# Side-chain changes at the interface between a minibinder and a YfiR family protein

The target is a YfiR family protein from Burkholderiales, or possibly one domain of it: MRRPILRAACAALLGCTLAAATPVHAAGSADEAAVQAAFVYNFARFTEWPPAALSAKGGPLNICLAGRREALAGALESLSGRTVQNHPVRVLNMPANEDLKSCHVVFLAEADSVRRGQILQVLADVPALTVSDSPDFARRGGMIGLVRVGDKLRFEINRGEAQACGLKLSASLLNLAVGVLDAPATRSSESSR

The starting design is a helical minibinder of 63 residues: DEELERMIEELEEAIEEAEESGDEEGLEDIEEQLFVQLMKEGVSEEHIKKFAKLFIRVYKLLA

In silico complex, binder last:
């Protein structure tokens, strides 16, 4: 009279096998981090800072990582001791906000858009080159956004934002960008949600 | 493509020379030229591993 309920238990266990194959698309892979560090290093070679910002002859060019990204932190640290425009590179990992004012290049690795916006507000009057792989970074108050075009890593530039901070980007760098914005990205457009 | 492959070979040769003899002359210029070409063409996922290894070797030599 009583049939075993074996069939109901099998259906519940089989449902777990379909969701396993999501690819991990992390900008934080060690190899990609090394390439991003090369981008940052070379962007700095194509940038001119105002004399007041890069003041001491032989003083360091500070490359700062804002946000937790261990692979990128290691890759950027490998640049320590190289020179850019006769300045030794110094790497600052996750500096406090007050220390961001001494940065010449800031990679914004912060994933939270609110925190990223707070960092950009701290940097608004600082002549620091801002770089990120965050979506639409150059359109959201950043200067250089790393982007994917198809399967290729490229970049876009907000020249207006860089100029507003007193930075001059070489014509060579501008010509390599997939897009150049000539007006500062308006902070007001980011406030509309 | 052909230009990128030529530049890769040139950088590999310059790295090998610097590793063997310590002669780093021209290494930074060759690395910069390769990077300009990469920025122009974009960096594919197929190439990321190769370029990561080359750039890490260059950074160690020039540090």
């Amino acid at each position: 009279m009583r049939r075993p309920i074996l069939r109901a238990a099998c259906a519940a266990l089989l449902g777990c096998t379909l969701a396993a194959a999501t690819p991990v698309h992390a900008a934080g892979s060690a190899d990609e981090a090394a390439v991003q560090a090369a981008f940052v290093y070379n962007f700095a070679r194509f940038t001119e800072w105002p004399p007041a910002a890069l003041s001491a002859k032989g003083g360091p060019l500070n490359i700062c990582l804002a946000g937790r990204r261990e692979a990128l932190a290691g890759a950027l640290e490998s640049l320590s001791g190289r020179t850019v425009q006769n300045h030794p590179v110094r790497v600052l990992n996750m500096p406090a906000n007050e220390d961001l004012k001494s940065c010449h290049v800031v990679f914004l690795a912060e994933a939270d858009s609110v925190r990223r916006g707070q960092i950009l507000q701290v940097l608004a009057d600082v002549p620091a080159l801002t770089v990120s792989d965050s979506p639409d970074f150059a359109r959201r108050g950043g200067m250089i956004g790393l982007v994917r075009v198809g399967d290729k890593l490229r970049f876009e530039i907000n020249r207006g934002e860089a100029q507003a901070c007193g930075l001059k980007l070489s014509a060579s760098l501008l010509n390599l960008a997939v897009g150049v914005l000539d007006a500062p990205a308006t902070r007001s457009s980011e406030s509309s949600r | 493509d052909e230009e990128l492959e030529r530049m890769i070979e040139e950088l590999e040769e310059a790295i090998e020379e610097a590793e063997e003899s310590g002669d780093e002359e021209g290494l930074e210029d060759i690395e910069e030229q390769l990077f300009v070409q990469l920025m122009k063409e974009g960096v594919s996922e197929e190439h990321i591993k190769k370029f990561a290894k080359l750039f890490i070797r260059v950074y160690k030599l020039l540090a």

The site on the target has a hydrophobic centre that includes Val35, Ala38, Phe39, Phe43, Phe46, Phe155, Leu173 and Leu176, with the polar Asn42 among them. Around it lie a basic rim formed by Arg45 and Arg82, the acidic Asp31, and a strand that offers backbone hydrogen bonds at Leu153 and Arg154. The binder meets this surface with its second and third helices and the loop between them.

All structures and binding outcomes described here are computed predictions, not measurements. Each step applies its changes to the incumbent, the best design up to that point, and is judged against it.

## The third helix and the connecting loop

Step 1 combines K49R and I56A in the binder's third helix, where Lys49 rests against target Asp31 and Ile56 against target Ala34. For this variant, the predicted affinity declines, and the starting design is kept. Arg49 still meets Asp31, but Ala56 makes no lasting contact, and binder Glu28 loses its bonds to target Tyr41 and Arg45. Removing the nonpolar cover over Ala34 is a plausible cost, although the two changes are not tested separately.

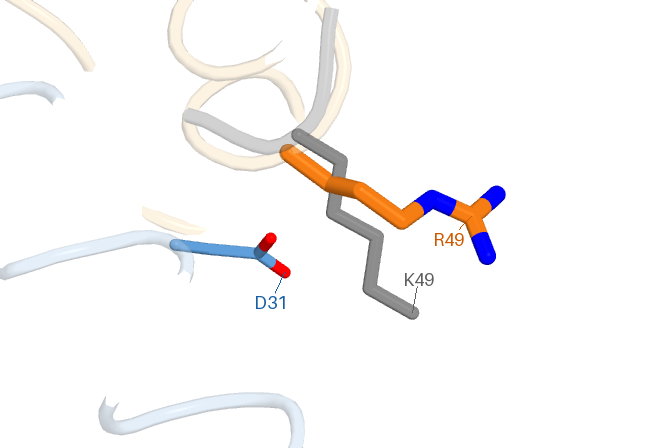
K49R beside target Asp31, with the old side chain in gray, the new one in orange and target residues in blue. Dashes in these pictures mark polar contacts in a single prediction; some don't hold up in repeat predictions, and the text doesn't count them.

Step 2 pairs E41R with A52S. Binder Glu41 grazes target Lys152 and Arg154, while Ala52 lies against target Asp31. The takeaway is that modelled binding deteriorates, so neither change is retained. Arg41 gains a backbone hydrogen bond with Lys152, and Ser52 a hydrogen bond to Asp31, but binder Glu28 loses its salt bridge to target Arg45. The new bonds may not repay the cost of stripping water from polar groups.

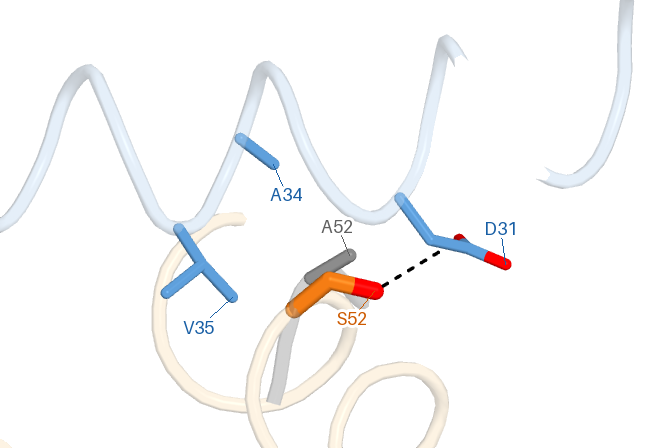
A52S with target Asp31, Ala34 and Val35.

Step 3 introduces M39S and V43L. Binder Met39, in the second helix, contacts target Phe155 and Leu176, and Val43, in the loop, contacts target Val35 and Phe39. Both also form backbone hydrogen bonds with the target strand. The pair is predicted to stabilize the complex, and the variant becomes the incumbent. The strand bonds survive, with Ser39 still against Leu176 and Leu43 against Phe39, while binder Phe51 and Phe55 newly reach target Ala38 and Ala37, respectively. Redistributing bulk near the loop may let the third helix settle more favorably.

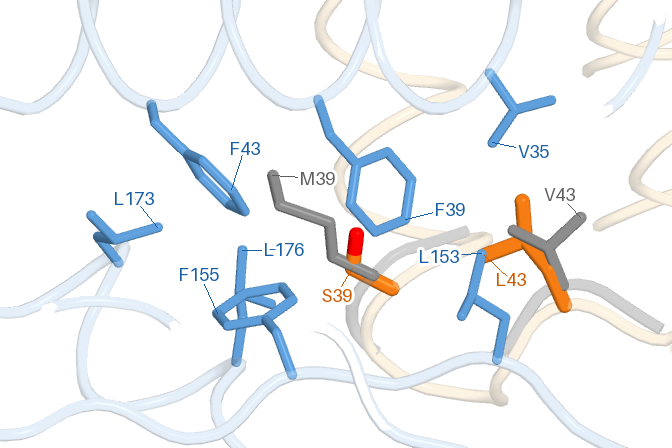
V43L and M39S among target Val35, Phe39, Leu153, Phe155 and Leu176.

## The hydrophobic centre and the basic rim

Step 4 makes E31D and A52W. In the incumbent, Glu31 forms a salt bridge with target Arg82, and Ala52 sits against target Asp31. Modelled with the target, this variant is seemingly a far weaker binder and is discarded. It cannot be placed reliably, so its contacts are unknown. Tryptophan may be too large for the space that alanine occupies, though the shortened acid could also contribute.

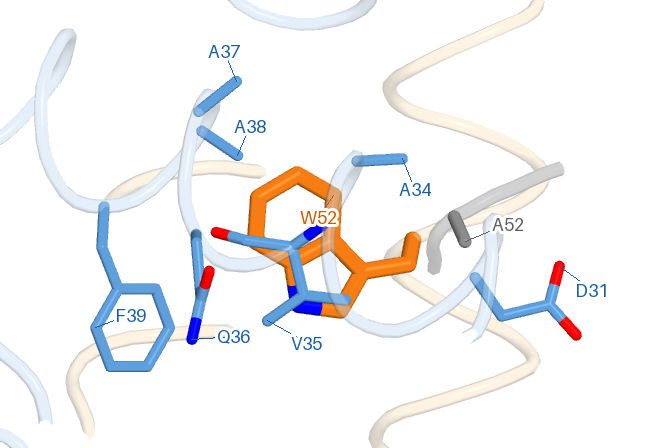
A52W laid onto the earlier design's pose, with target Asp31 and Ala34 through Phe39.

Step 5 brings F35S and V36R to the second helix. Binder Phe35 nestles among target Phe39, Asn42, Phe43 and Phe46, and Val36 touches target Leu176. With these changes applied, predicted binding is greatly reduced, and the incumbent stands. No trustworthy bound arrangement emerges. The likely reason is that a small hydroxyl and a charged group are poor substitutes for nonpolar side chains on a largely hydrophobic surface.

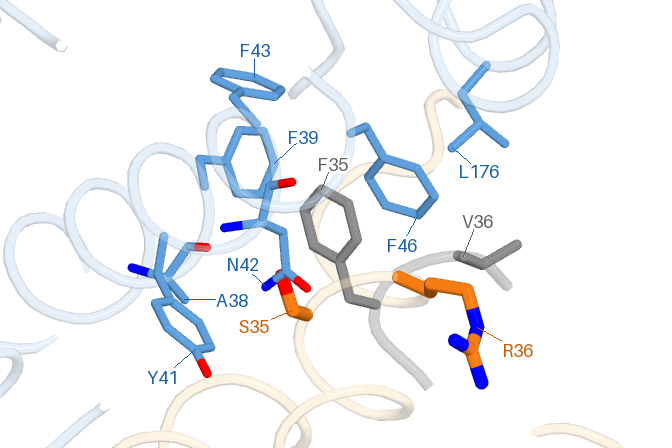
F35S and V36R laid onto the earlier design's pose, near target Phe39, Asn42, Phe43, Phe46 and Leu176.

Step 6 combines V36I and Y59D, at binder residues that contact target Leu176 and Ser78, respectively. Following these changes, the target is expected to be bound better than by the incumbent, and both are carried forward. Ile36 keeps Leu176 and extends to target Phe46, while Asp59 keeps Ser78 and adds a salt bridge to target Arg82. Either the extra nonpolar reach or the charge complementarity could account for the gain.

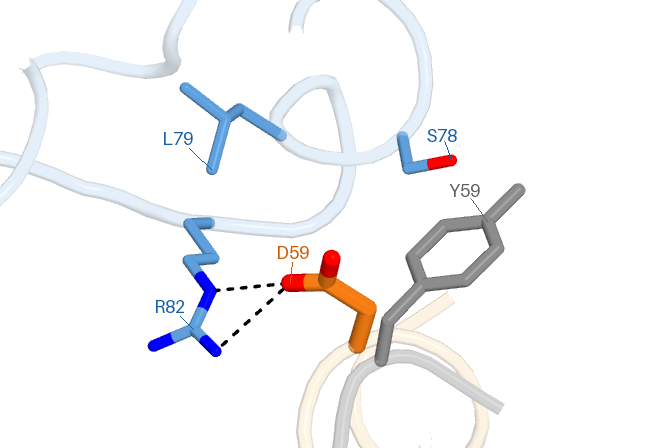
Y59D with target Ser78, Leu79 and Arg82.

Step 7 tests L43M and L62N. Binder Leu43 lies on target Phe39, and Leu62, at the end of the third helix, lies on target Arg82. The computed affinity of this variant holds steady, so the incumbent remains. Met43 preserves the backbone bond to target Leu153 and adds target Val35, and Asn62 adds target Gly81, but binder Glu28 loses its salt bridge to Arg82. A bond between backbones needs no particular side chain, which may explain the loop's tolerance.

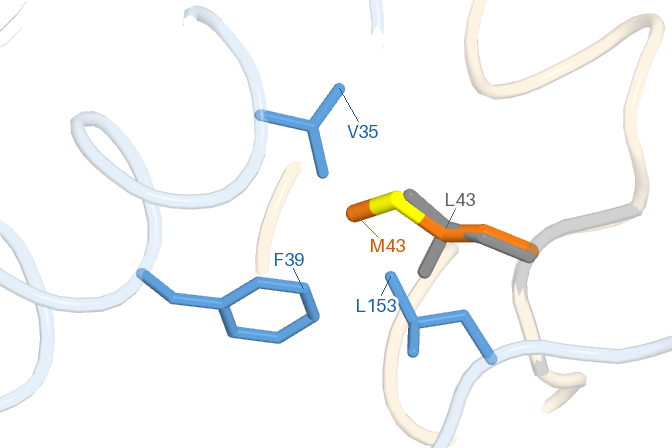
L43M with target Val35, Phe39 and Leu153.

## The margins of the site

Step 8 joins E28Q to I48H. Binder Glu28 forms hydrogen bonds with target Tyr41 and Arg45 and a salt bridge with target Arg82, while Ile48 covers target Asp31 and Val35. In short, predicted binding deteriorates, and the pair is dropped. Gln28 retains the hydrogen bonds but has no charge for the salt bridge, and His48 meets target Lys152 instead. The binder shifts, separating its Leu43 from target Phe39 and Leu153, so a loosened loop may be part of the cost.

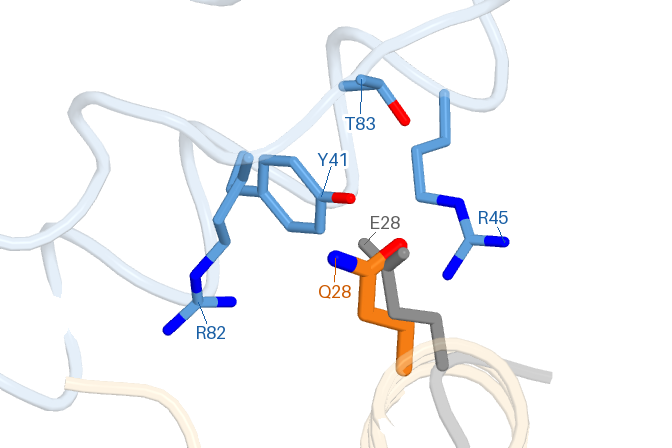
E28Q with target Tyr41, Arg45, Arg82 and Thr83.

Step 9 enlarges two binder alanines through A52L and A63V. Ala52 adjoins target Asp31, whereas the terminal Ala63 only brushes target Gly81. The computed outcome is a strongly destabilized complex, and the incumbent is kept. The binder moves, bringing Leu52 onto target Val35 and Val63 onto target Ser78, while its Leu43 leaves target Phe39. Together with the serine and tryptophan variants, this suggests that position 52 suits a small nonpolar residue, although each variant carries a second change.

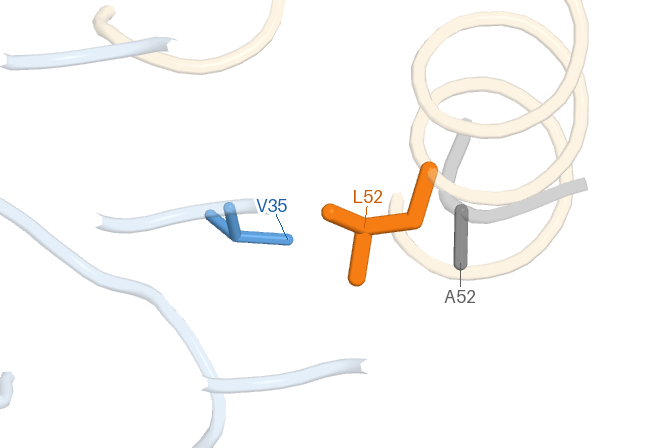
A52L near target Val35, with the old binder laid onto the new pose.

Step 10 places E45M and L62Y at opposite ends of the third helix. Binder Glu45 has only glancing contact with target Asp151, and Leu62 leans on target Arg82. With both applied, modelled binding is reduced, and neither is adopted. Met45 remains peripheral, and Tyr62 contacts target Gly81 and Arg82. Binder Glu28 trades its salt bridge with Arg82 for one with target Arg45, and binder Ile48 leaves target Asp31. These exchanges do not clearly explain the decline.

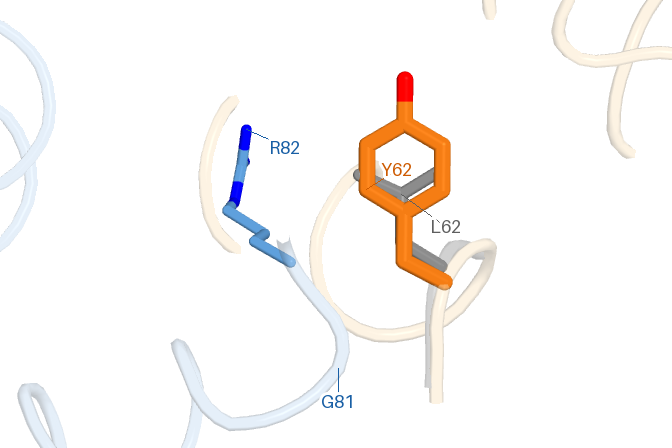
L62Y with target Gly81 and Arg82.

Step 11 combines S39Q and E45S. Binder Ser39 touches target Leu176 and shares a backbone hydrogen bond with target Arg154, while Glu45 skims target Asp151. In the modelled complex, the variant is seemingly no different as a binder and does not replace the incumbent. Gln39 keeps both interactions and reaches target Phe39, but binder Ile36 loses Leu176 and binder Phe35 loses target Phe43. The gains and losses may roughly cancel.

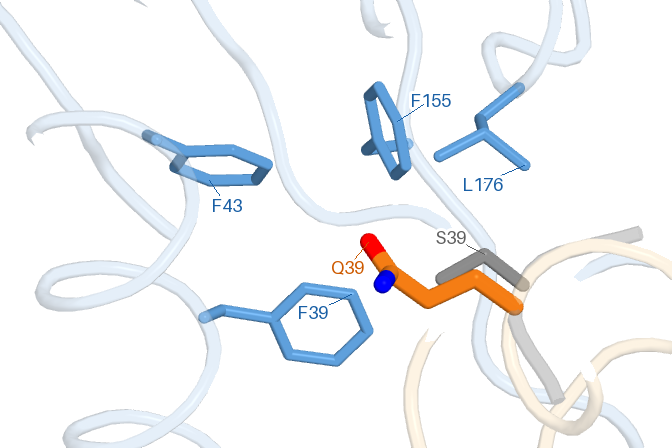
S39Q among target Phe39, Phe43, Phe155 and Leu176.

Step 12 pairs E31D with E45T, altering the binder glutamates that bridge to target Arg82 and graze target Asp151, respectively. Following these changes, the target is predicted to be bound less well than by the incumbent, which stays. Binder Asp31 engages target Asn42, Arg45 and Arg82, and Thr45 forms hydrogen bonds with Asp151. However, binder Ile36, Phe51 and Phe55 part from target Phe46, Ala38 and Tyr41, respectively. The added polar bonds appear to come at the expense of more valuable hydrophobic packing.

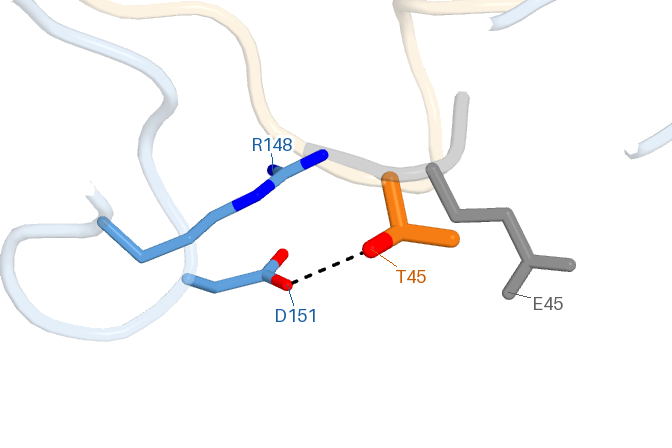
E45T near target Arg148 and Asp151, with the old binder laid onto the new pose.

## The binder's aromatic face

Step 13 trims two binder residues through L38A and F55V. Leu38 has no persistent target contact, whereas Phe55 spans target Ala37, Ala38, Tyr41, Leu79 and Arg82. For this variant, predicted affinity is about the same, and the incumbent is retained. Binder Ala38 now touches target Phe39, Val55 reaches only target Ala34 and Ala38, and binder Phe35 gains target Phe155 and Leu173. Closer packing at the centre may offset the missing ring.

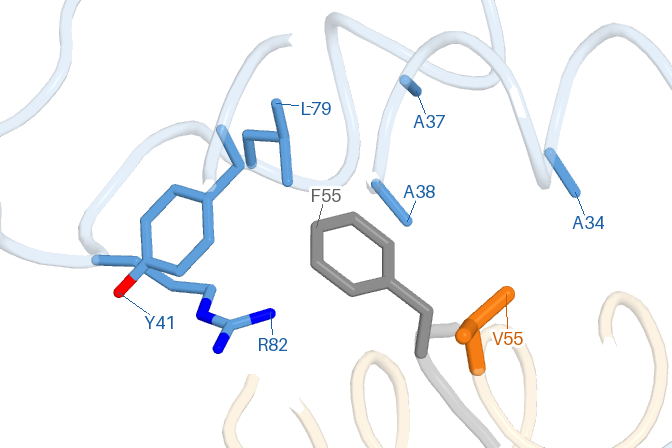
F55V with target Ala34, Ala37, Ala38, Tyr41, Leu79 and Arg82.

Step 14 introduces M7A and F51Y. Binder Met7, in the first helix, makes no sustained contact with the target, and Phe51 rests on target Ala38. The upshot is that predicted binding improves, and both changes enter the incumbent. Tyr51 contacts target Val35, Ala38 and Phe39 and forms a hydrogen bond with target Asn42, while binder Phe35 gains target Phe155 and Leu173. Tyrosine plausibly satisfies a polar group amid the hydrophobic centre without giving up aromatic packing. Ala7 stays off the interface, but an indirect contribution cannot be excluded.

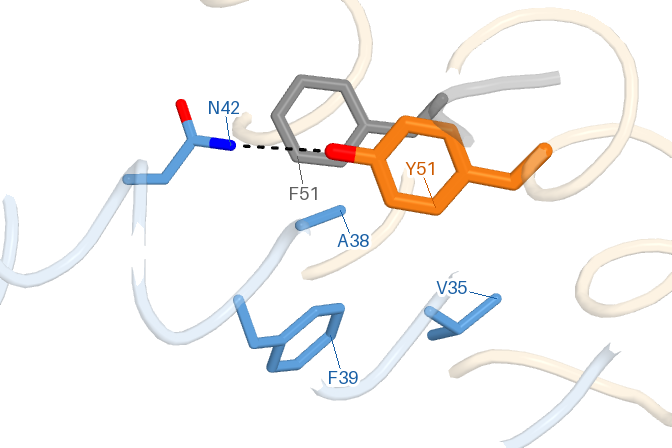
F51Y with target Val35, Ala38, Phe39 and Asn42.

Step 15 makes E13M and F35T. Binder Glu13 lies in the first helix without a regular target partner, while Phe35 now contacts target Phe39, Asn42, Phe43, Phe46, Phe155 and Leu173. The pair is predicted to destabilize the complex severely and is rejected. The variant has no dependable position on the target. As with serine in step 5, a small polar residue probably cannot fill the space left by the ring, though neither step changes position 35 alone.

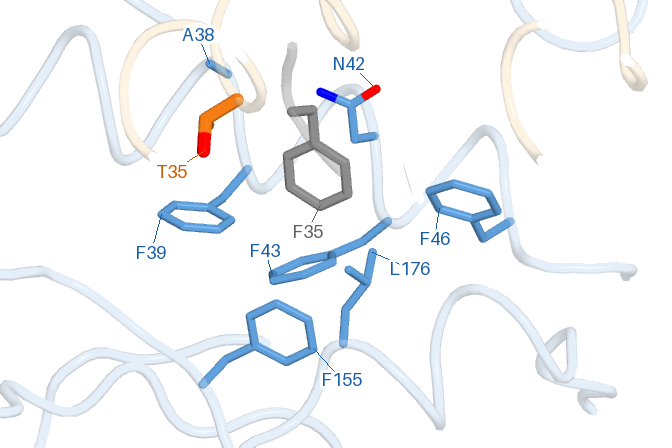
F35T among target Phe39, Asn42, Phe43, Phe46 and Phe155.

## Beside the target strand

Step 16 combines K40R and A63S. Binder Lys40 lies along target Leu176, and Ala63 is just within reach of target Gly81. With these changes applied, binding is predicted to be maintained, and the incumbent stays. Arg40 only skirts target Arg154 and Leu176, and Ser63 remains marginal, so both are probably too peripheral to matter much.

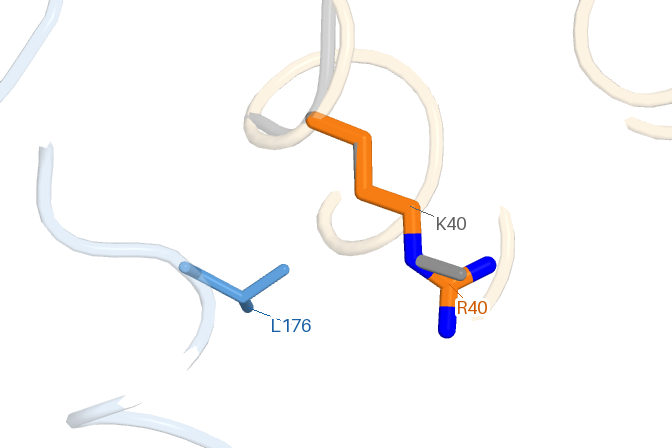
K40R, in the variant with A63S, beside target Leu176.

Step 17 couples K40R with S44N. Binder Lys40 again starts against target Leu176, and Ser44, in the loop, lightly touches target Asp151 and Lys152. Following this pair, the target is expected to be bound about as well as by the incumbent, which is kept. Arg40 and Asn44 reproduce the old contacts, as might be anticipated when charge and polarity are conserved.

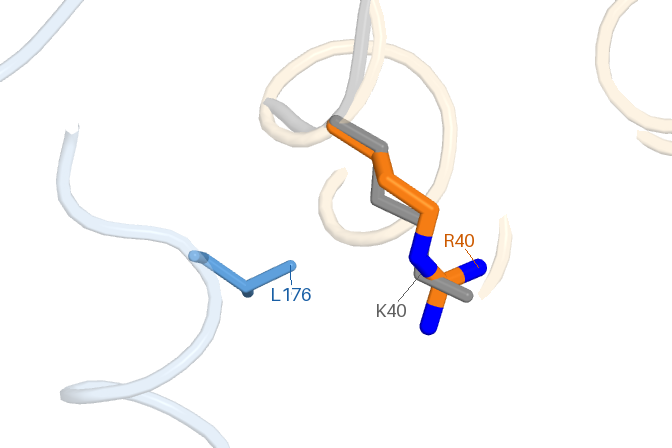
K40R, in the variant with S44N, beside target Leu176.

Step 18 sets K40R alongside H47Q. Binder Lys40 contacts target Leu176, while His47, in the third helix, has no stable target partner. The computed affinity of the variant holds steady, and neither change is taken up. Arg40 exchanges the Leu176 contact for a backbone hydrogen bond with target Arg154, and Gln47 stays unengaged. Across these pairings, lysine and arginine appear interchangeable at position 40.

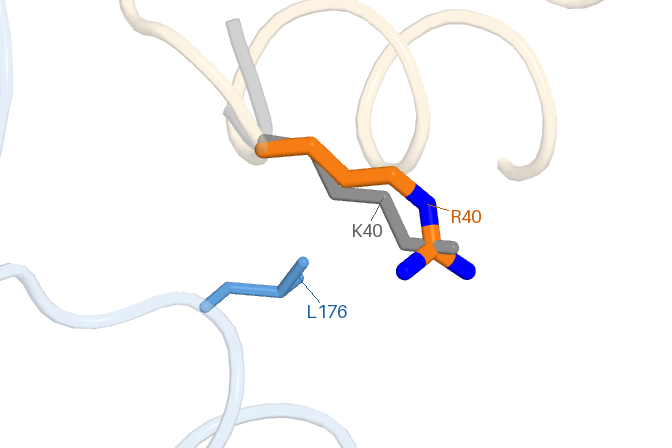
K40R, in the variant with H47Q, beside target Leu176.

## The interface as a whole

The best design overall is the one produced in step 14: DEELERAIEELEEAIEEAEESGDEEGLEDIEEQLFIQLSKEGLSEEHIKKYAKLFIRVDKLLA

It carries M7A, V36I, M39S, V43L, F51Y and Y59D. Its interface is modelled with confidence, and it is predicted to bind far better than the starting design.

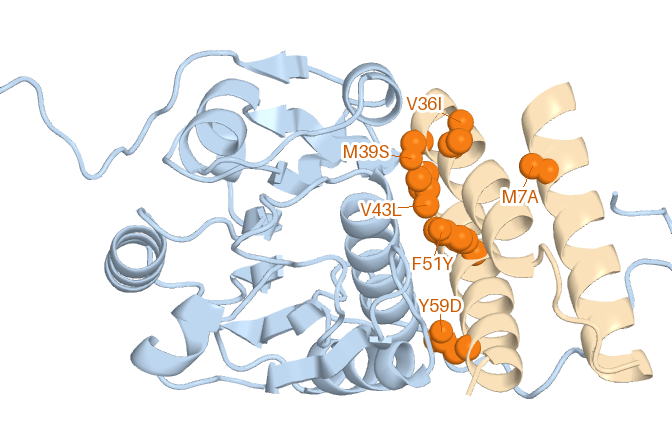
The whole final complex, with the target in pale blue, the binder in pale orange and the side chains that differ from the start as orange spheres.

Because the changes come in pairs, preferences at single positions remain inferences. At the centre, the predictions favor a large aromatic residue at binder position 35, set among the target's phenylalanines, with isoleucine at 36 covering target Phe46 and Leu176. They also favor tyrosine at 51, which combines packing with a hydrogen bond to target Asn42. Near the target strand, serine or glutamine at binder position 39 and leucine or methionine at 43 preserve the backbone bonds to Arg154 and Leu153.

Along the binder's third helix, the predictions favor isoleucine at 48 and 56 and alanine at 52, while Phe55 can give way to valine, at least alongside L38A. Acidic residues at binder positions 28, 29, 31, 32 and 59 complement the rim around target Tyr41, Arg45 and Arg82, with glutamate apparently preferable to aspartate at 31. Conservative changes at 40 and 44 make little predicted difference. The predictions disfavor small polar residues at 35, bulky residues at 52, and extra polar bonds gained at the cost of hydrophobic packing.